The target was quinol monooxygenase YgiN from Gallaecimonas pentaromativorans.

Target sequence: MHEELAVVATIVAEQGFEAEVLAALKAVELKTQDEDGCLYYHLYRDSADSTRLVMLERWRDQAALDAHIAAAPFQALAQALEGKAQLQVTTLSREP

Starting antibody Fv: VH: DVQLQESGPGLVKPSQSLSLTCSVTGYSIDSLSFWNWIRQFPGNKLEWMGYIFFKGITYYNPSLKNRVSITRDTSKNQFFLKLNSVTAEDTARYYCTRLGLSFSYWGQGTLVTVSA VL: DIVMTQSQKFMSTSVGDRVSITCKASQNIENYLAWYQQKPGQSPKLLIYSASNRYTGVPDRFTGSGSGTDFTLTINNMKSEDLADYFCQQSEVALYTFGAGTKLELK

Structure prediction before any mutation:
């Protein structure tokens, strides 16, 4: 049974928090590379809108994504973004 | 300021379900925060039971063997604990908490006794 | 599961003493360690997060130290209001686990 997931997370920092938000996203990007079930986890800047940052992610299955959310690196990111950024998240199933 | 308050029945019979409400004021539960249930047994042992996170994402302590469910109602700014098939070993003080810099926000706790 | 061990269930102390409470993790948890104080009839109260950072409003006589697997909460110049239960807790990953607690008592 194939359960691979993709995640598109769009982040826009509130005014004055741009550097702090970027640093937090880069920290989680680095730490997530070694997580079990992480197939891809990289931060991008929207080339057409420099205020938008995007984390593109691929996960082996839902359990791997759940474990990521429950781990300290992601929870530190969530704490760092709270009140300082707007977050939109779309979880996608791979189209066969 | 953020305040959390637990409510629900203090006495539950074995094999029934325990249902508790956490009412939150001063902060929206529809946020990037983790909203948790933690219980404390007689003898002071603390056990994390699970959380609910934004968009309704849940994660549960495996030791509760799928007896636990956590739900929320963002329009009332409340989240809920349901624990099925309780026994006397589930007698504890139940706390709702917000995970921030560690567990920095706790309700008062509510004692639930499971007794025949 | 990450097991958190507080080897002393009780510690006898006196006002003015320097008290050290230890906590050991069953695996490396880096600095993802918190300490809580709980007085009778109250909910736990966060003292230290990330092993060594005092939470807002916590007196500076409380200090946390250690990393990896061995952690210590130190109370300098112990006061009567510090008589309480103290718990460590790992925050590296849910399942979040707590030590069994250490109760400070008067000699």
């Amino acid at each position: 049974m194939h359960e691979e997931l993709a995640v598109v997370a769009t982040i826009v920092a509130e005014q004055g928090f741009e550097a702090e938000v970027l640093a937090a996203l880069k920290a989680v990007e680095l730490k997530t590379q070694d997580e079990d079930g992480c197939l891809y986890y990289h931060l991008y800047r929207d080339s057409a809108d420099s205020t938008r940052l995007v984390m593109l992610e691929r996960w082996r299955d839902q359990a791997a994504l759940d474990a990521h959310i429950a781990a300290a690196p992601f929870q530190a990111l969530a704490q760092a973004l709270e009140g300082k950024a707007q977050l939109q998240v779309t979880t996608l199933s791979r189209e066969p | 300021d953020v305040q959390l308050q637990e409510s629900g029945p203090g006495l539950v019979k074995p094999s029934q379900s325990l249902s508790l409400t956490c009412s939150v004021t001063g902060y929206s539960i529809d946020s990037l925060s983790f909203w948790n249930w933690i219980r404390q047994f007689p003898g002071n042992k603390l056990e994390w039971m699970g959380y609910i996170f934004f968009k309704g994402i849940t994660y549960y302590n495996p030791s509760l063997k799928n007896r636990v469910s956590i739900t929320r109602d963002t329009s009332k700014n409340q989240f809920f604990l349901k624990l099925n098939s309780v026994t006397a070993e589930d007698t504890a003080r139940y706390y709702c908490t917000r995970l921030g810099l560690s567990f920095s926000y706790w309700g008062q706790g509510t004692l639930v006794t499971v007794s025949a | 599961d990450i097991v958190m061990t507080q080897s002393q269930k009780f510690m006898s102390t006196s006002v003015g003493d320097r008290v050290s409470i230890t906590c050991k993790a069953s695996q490396n948890i880096e600095n993802y360690l918190a300490w809580y104080q709980q007085k009778p009839g109250q909910s736990p109260k966060l003292l230290i997060y990330s092993a060594s950072n005092r939470y807002t409003g916590v007196p500076d006589r409380f200090t946390g130290s250690g990393s990896g697997t061995d952690f210590t909460l130190t109370i300098n110049n112990m006061k009567s209001e510090d008589l309480a239960d103290y718990f460590c807790q790992q925050s590296e990953v849910a399942l979040y686990t707590f030590g069994a607690g250490t109760k400070l008592e008067l000699k």

All structures and outcomes here were predicted by computer, and none was measured in an experiment.

With the swap L:Y96F in place, the binder's predicted hold on the target stayed about the same. (H: and L: mark the heavy and light chains, each numbered sequentially; unprefixed residues are the target's.) In CDR-L3, the tyrosine had made a hydrogen bond to Q75, whereas phenylalanine, lacking the hydroxyl, only grazed A70 and Q75. Either the bond was worth little or new packing between H:L32 and A78 made up for it. The swap was not kept.

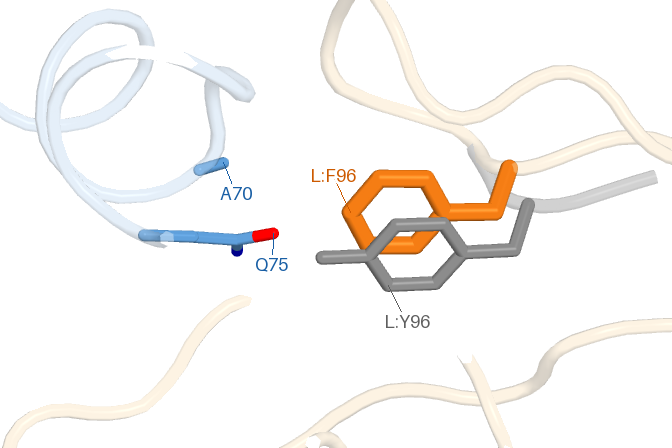
L:Y96F beside A70 and Q75, with the old side chain in gray, the new one in orange and target residues in blue. These views use one predicted model apiece and draw its polar contacts as dashes; the text counts only contacts that most of the models share.

Following H:F34S, predicted binding was far worse than for the parent sequence, the best design so far. This CDR-H1 phenylalanine had rested against I69, F74 and Q75, but serine hardly reached Q75. The hydrogen bonds from L:A94 to A70 and from L:Y96 to Q75 also disappeared. A small polar side chain probably could not cover this largely hydrophobic patch.

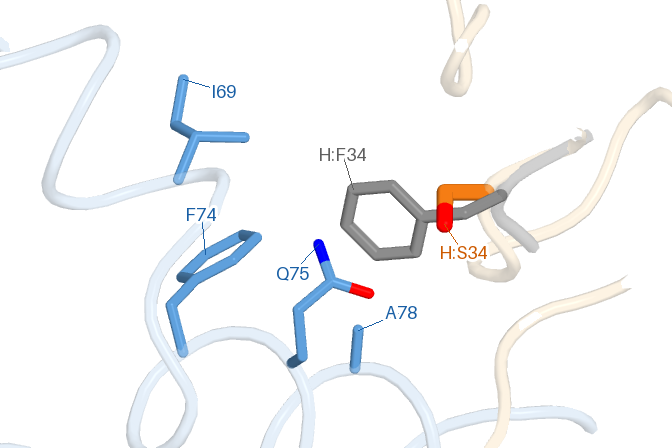
H:F34S with target residues I69, F74, Q75 and A78.

H:K55A made the binder a worse partner for the target in the predictions. The CDR-H2 lysine had donated a hydrogen bond to the backbone of V89, in a target strand. Alanine, short and without a side-chain donor, made no lasting contact, which likely explained the decline.

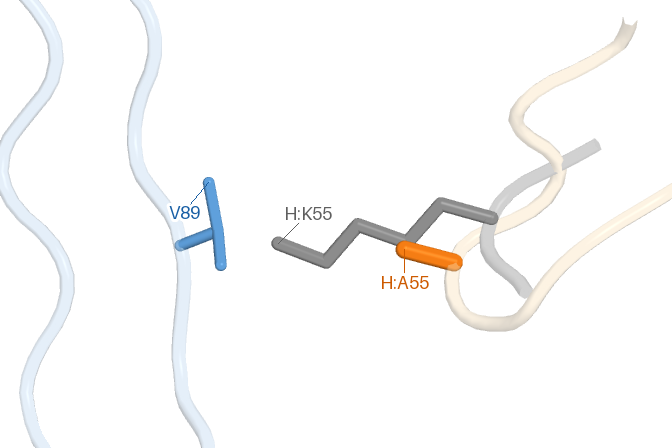
H:K55A with target residue V89.

For H:L32Y/H:F34V/L:S91P, the computed verdict was much weaker binding. In the parent sequence, H:L32 of CDR-H1 lay against L81, E82 and L87, H:F34 covered the patch around F74, and L:S91 of CDR-L3 brushed A72. The variant could not be placed reliably on the target, so its contacts offered no explanation, and no single swap could be blamed.

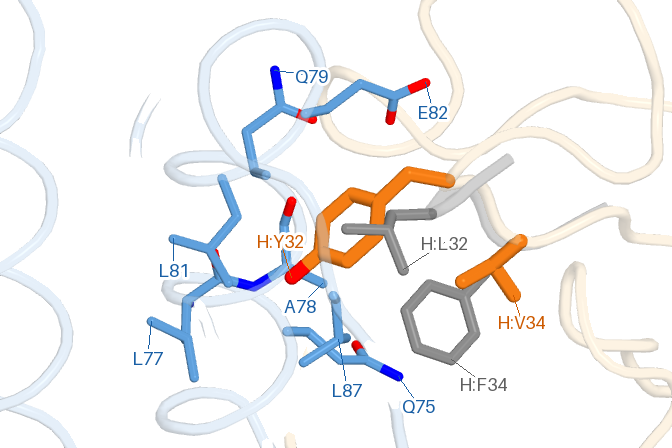
H:L32Y and H:F34V laid onto the pose of the parent sequence, near Q75, A78, L81, E82 and L87.

With L:E92W present, the modelled grip was essentially unchanged. Glutamate and tryptophan at this CDR-L3 position made the same backbone-to-backbone hydrogen bond with A72. A contact through the main chain can plausibly tolerate very different side chains. The parent sequence kept its glutamate.

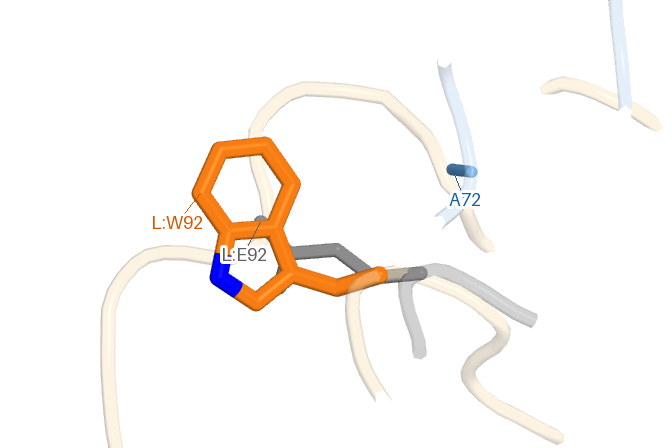
L:E92W with target residue A72.

After L:A94S, the target was predicted to be bound far less well than by the parent sequence. The backbone of this CDR-L3 alanine had been hydrogen-bonded to that of A70, and with serine no trustworthy binding arrangement emerged. An added hydroxyl may be hard to accommodate so close to the target, though this remained a guess.

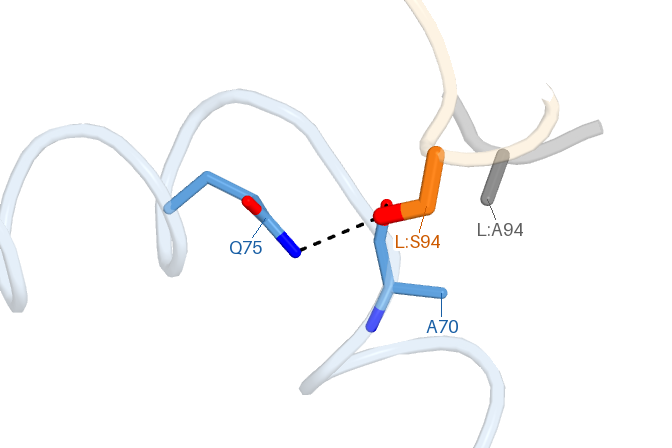
L:A94S with target residues A70 and Q75.

H:S33H improved the antibody's predicted binding, and this variant became the parent sequence. The CDR-H1 serine had formed a hydrogen bond with E82. Histidine leaned against E82 instead, while neighbouring H:L32 gained contact with A78. The broader surface of the ring, together with that extra packing, may have outweighed the lost bond.

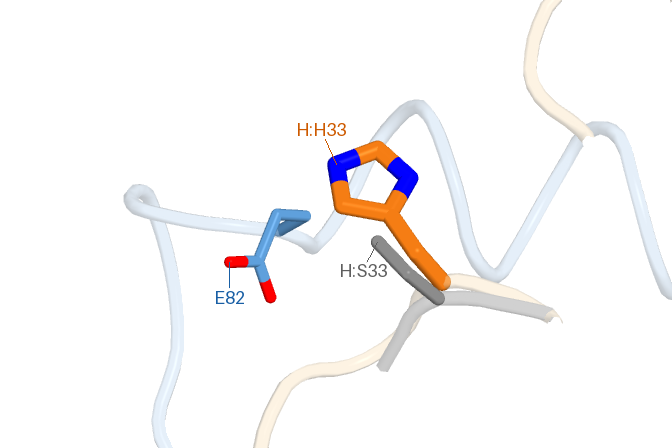
H:S33H with target residue E82.

The prediction for H:Y51I/H:I57V/H:Y59F was a steep fall in binding. These CDR-H2 residues had lined a target helix, with H:Y51 on A70, H:I57 on I69, and H:Y59 on D66 and A70. Every swap trimmed a side chain, perhaps leaving too little surface to cradle the helix, but the modelled complex was too uncertain to confirm this.

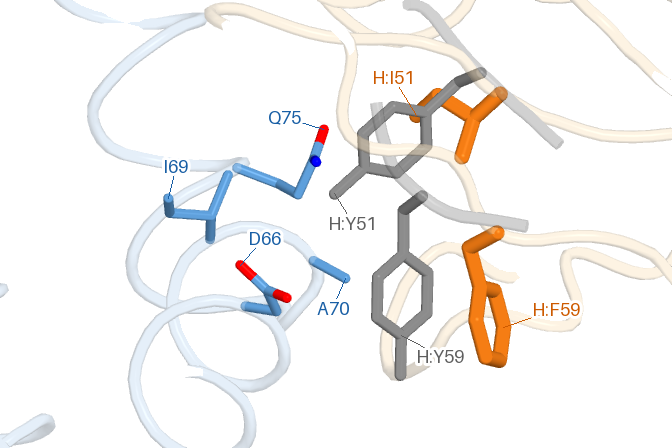
H:Y51I and H:Y59F with target residues D66, I69, A70 and Q75.

When L:Y96F was tried on the new parent sequence, the expected hold neither tightened nor loosened appreciably. Here the tyrosine had hydrogen-bonded to the A70 backbone as well as to Q75, and phenylalanine only skimmed those residues. The hydroxyl seemed to add little, possibly because bonds to water can replace such contacts. Tyrosine stayed.

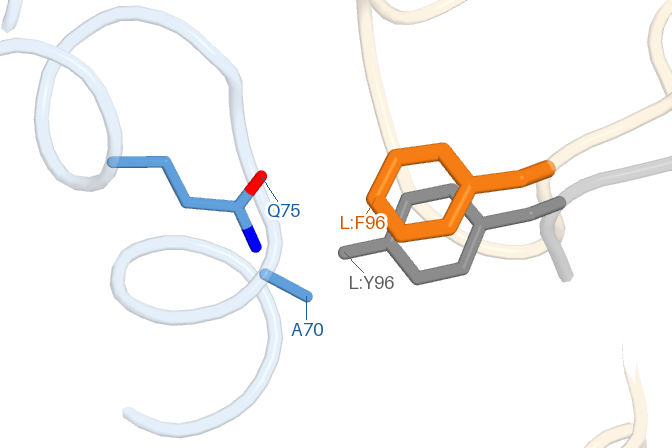
L:Y96F with target residues A70 and Q75.

Following H:S31Y/H:Y51N/H:G100T, computed binding dropped far below that of the parent sequence. H:S31 in CDR-H1 had been in marginal contact with E82, as had H:G100 in CDR-H3 with Q79, while H:Y51 sat against A70. The variant had no dependable pose, leaving open whether crowding at the small residues, loss of the H:Y51 ring or something else was responsible.

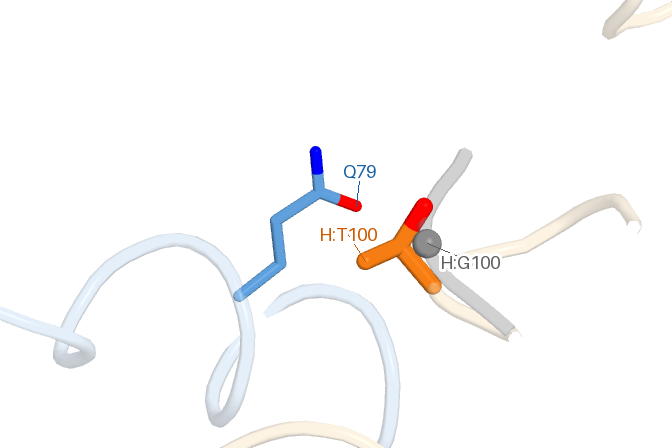
H:G100T laid onto the pose of the parent sequence, beside Q79.

H:K55R/L:Y55H/L:V93I made the design a better predicted binder, and all three swaps were carried forward. In the parent sequence, H:K55 no longer held a steady contact. Arginine restored the hydrogen bond to the V89 backbone and also packed against that residue, as suits a long side chain with a flat, donor-rich tip. In CDR-L3, L:V93 had only grazed A70, whereas the larger isoleucine settled against A71. Neither residue at L:55, in CDR-L2, engaged the target. The arginine and isoleucine looked the likelier contributors, but neither swap was tested alone.

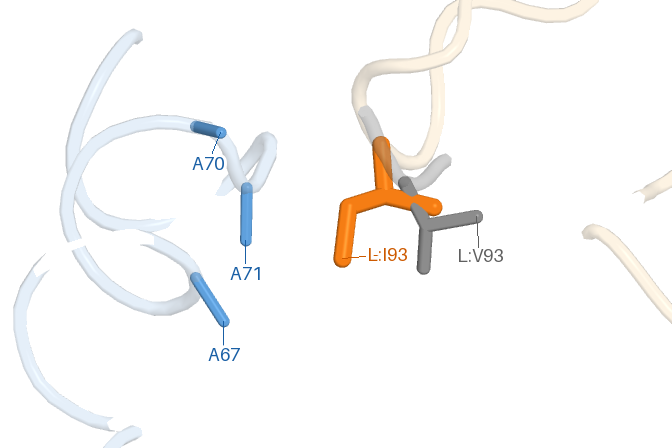
L:V93I with target residues A67, A70 and A71.

The verdict on H:F34L/H:F54W/H:Y59R was a large loss of predicted binding. Leucine at H:34 met A70 and Q75 but gave up I69 and F74. In CDR-H2, tryptophan at H:54 left L87 and V89 for L65, I69 and T91, and arginine at H:59 lost touch with D66 and A70. The whole binder shifted, gaining contacts that included a salt bridge from H:R98 to E82, but losing the hydrogen bonds from H:Y27 and the H:L32 backbone to that glutamate. The original aromatic set apparently fitted this surface better.

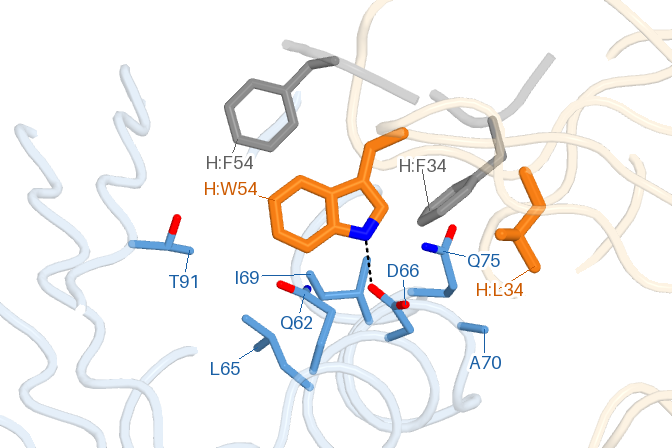
H:F34L and H:F54W with target residues including L65, I69, A70, Q75 and T91.

With H:S28K/H:G56D/L:S91T present, the predicted hold tightened, giving a new parent sequence. The swapped residues' own contacts did not explain why. H:28 in CDR-H1 and H:56 in CDR-H2 had no stable target contact before or after, and threonine at L:91 brushed A72 just as serine had. Elsewhere, L:Y96 lost its bond to A70, but CDR-H3 became engaged: H:L101 packed against A72, H:S102 hydrogen-bonded to Q79, and H:F103 lay against Q79. The benefit may therefore have come indirectly, through the seating of that loop.

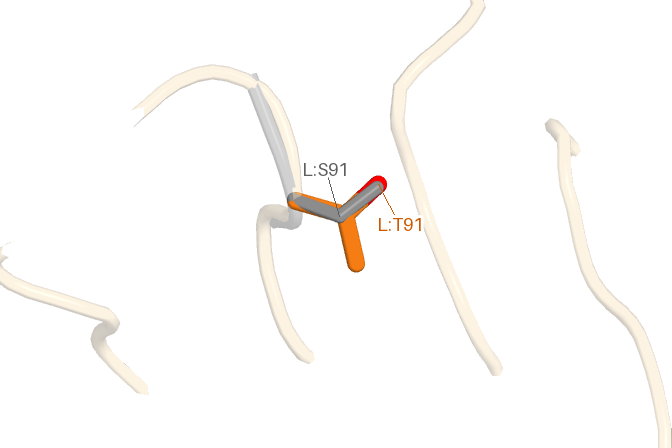
L:S91T, with no target residue near enough to be drawn.

After H:Y27Q/H:Y51M/H:R55N, the target was expected to be bound much more weakly than by the parent sequence. H:Y27 in CDR-H1 had both hydrogen-bonded to and packed against E82, which glutamine scarcely touched. Methionine at H:51 still met A70 but lost the bond to its backbone, and asparagine at H:55 lost V89 altogether. Weakening separate anchors at once probably added up, though their shares were unknown.

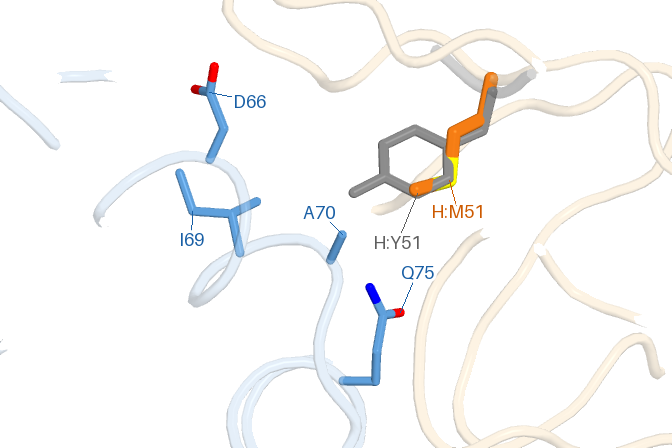
H:Y51M with target residues D66, I69, A70 and Q75.

H:R55L on its own made the modelled binding worse. Leucine's side chain could not donate a hydrogen bond to the V89 backbone and made only glancing contact there. The CDR-H3 contacts with A72 and Q79 were lost too. Like the earlier alanine, this suggested that a nonpolar side chain was a poor substitute for a long donor.

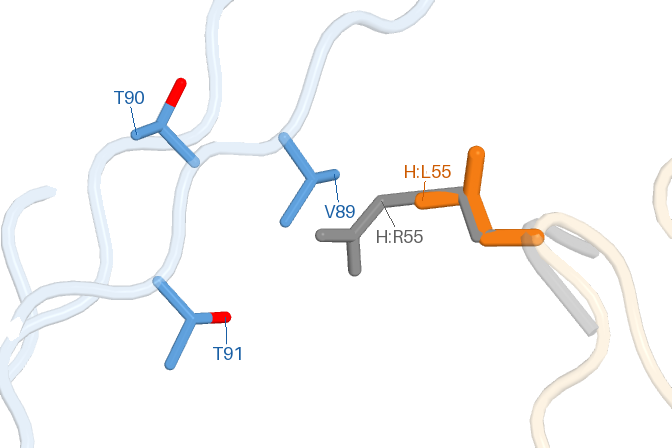
H:R55L with target residues V89, T90 and T91.

For H:Y27R/H:S31N/H:F53I, computed binding came out far worse. Arginine at H:27 formed a salt bridge with E82, while asparagine at H:31 lost serine's faint contact there. H:F53 in CDR-H2 had spanned I69, F74 and A78, but isoleucine barely reached I69. E82 gained bonds to H:H33 and H:R98 yet parted from H:L32, and H:Y51 lost its bond to A70. The new charge pairing seemingly could not make up for these losses.

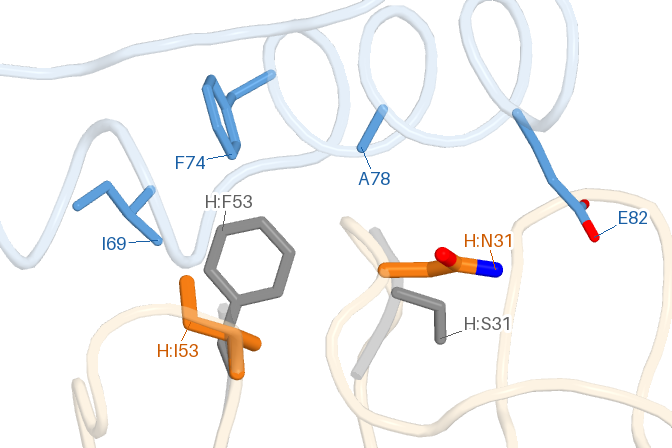
H:F53I and H:S31N with target residues I69, F74, A78 and E82.

The best design overall carried H:S28K/H:S33H/H:K55R/H:G56D/L:Y55H/L:S91T/L:V93I. It was predicted to bind far better than the starting antibody, with a confidently modelled interface.

Final sequence: VH: DVQLQESGPGLVKPSQSLSLTCSVTGYKIDSLHFWNWIRQFPGNKLEWMGYIFFRDITYYNPSLKNRVSITRDTSKNQFFLKLNSVTAEDTARYYCTRLGLSFSYWGQGTLVTVSA VL: DIVMTQSQKFMSTSVGDRVSITCKASQNIENYLAWYQQKPGQSPKLLIYSASNRHTGVPDRFTGSGSGTDFTLTINNMKSEDLADYFCQQTEIALYTFGAGTKLELK

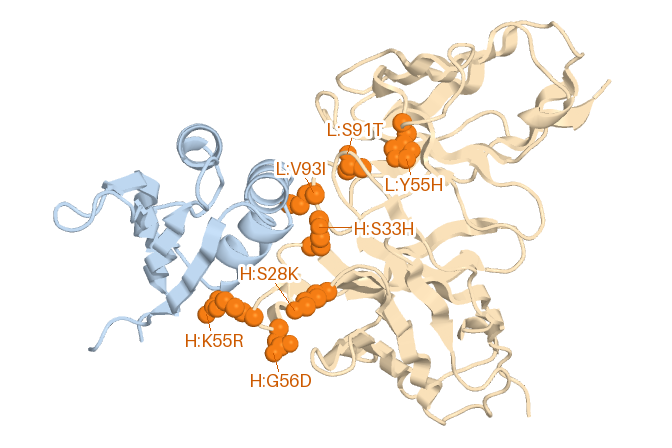
The whole final complex, with the target in pale blue, the binder in pale orange and side chains that differ from the start as orange spheres.

Taken together, the predictions favored aromatic cover for the target's helical surface around I69, A70 and F74, supplied by H:F34, H:Y51, H:F53 and H:Y59, with H:F54 on the strand residues L87 and V89. The evidence was most direct for H:F34, since the others were only changed in groups. At H:55, they favored a long hydrogen-bond donor such as arginine, able to reach the V89 backbone. Around E82, they preferred histidine to serine at H:33, alongside the retained H:Y27 and H:L32. Contact from CDR-H3 to A72 and Q79, and from isoleucine at L:93 to A71, accompanied improvements without being isolated as their cause.

In CDR-L3, the predictions favored keeping alanine at L:94, whose backbone bonded to A70, while tryptophan at L:92 and phenylalanine at L:96 were tolerated without gain. The changes to avoid were shrinking the central aromatic residues, putting a short or nonpolar side chain at H:55, adding a hydroxyl at L:94, and giving up close packing in exchange for salt bridges to E82.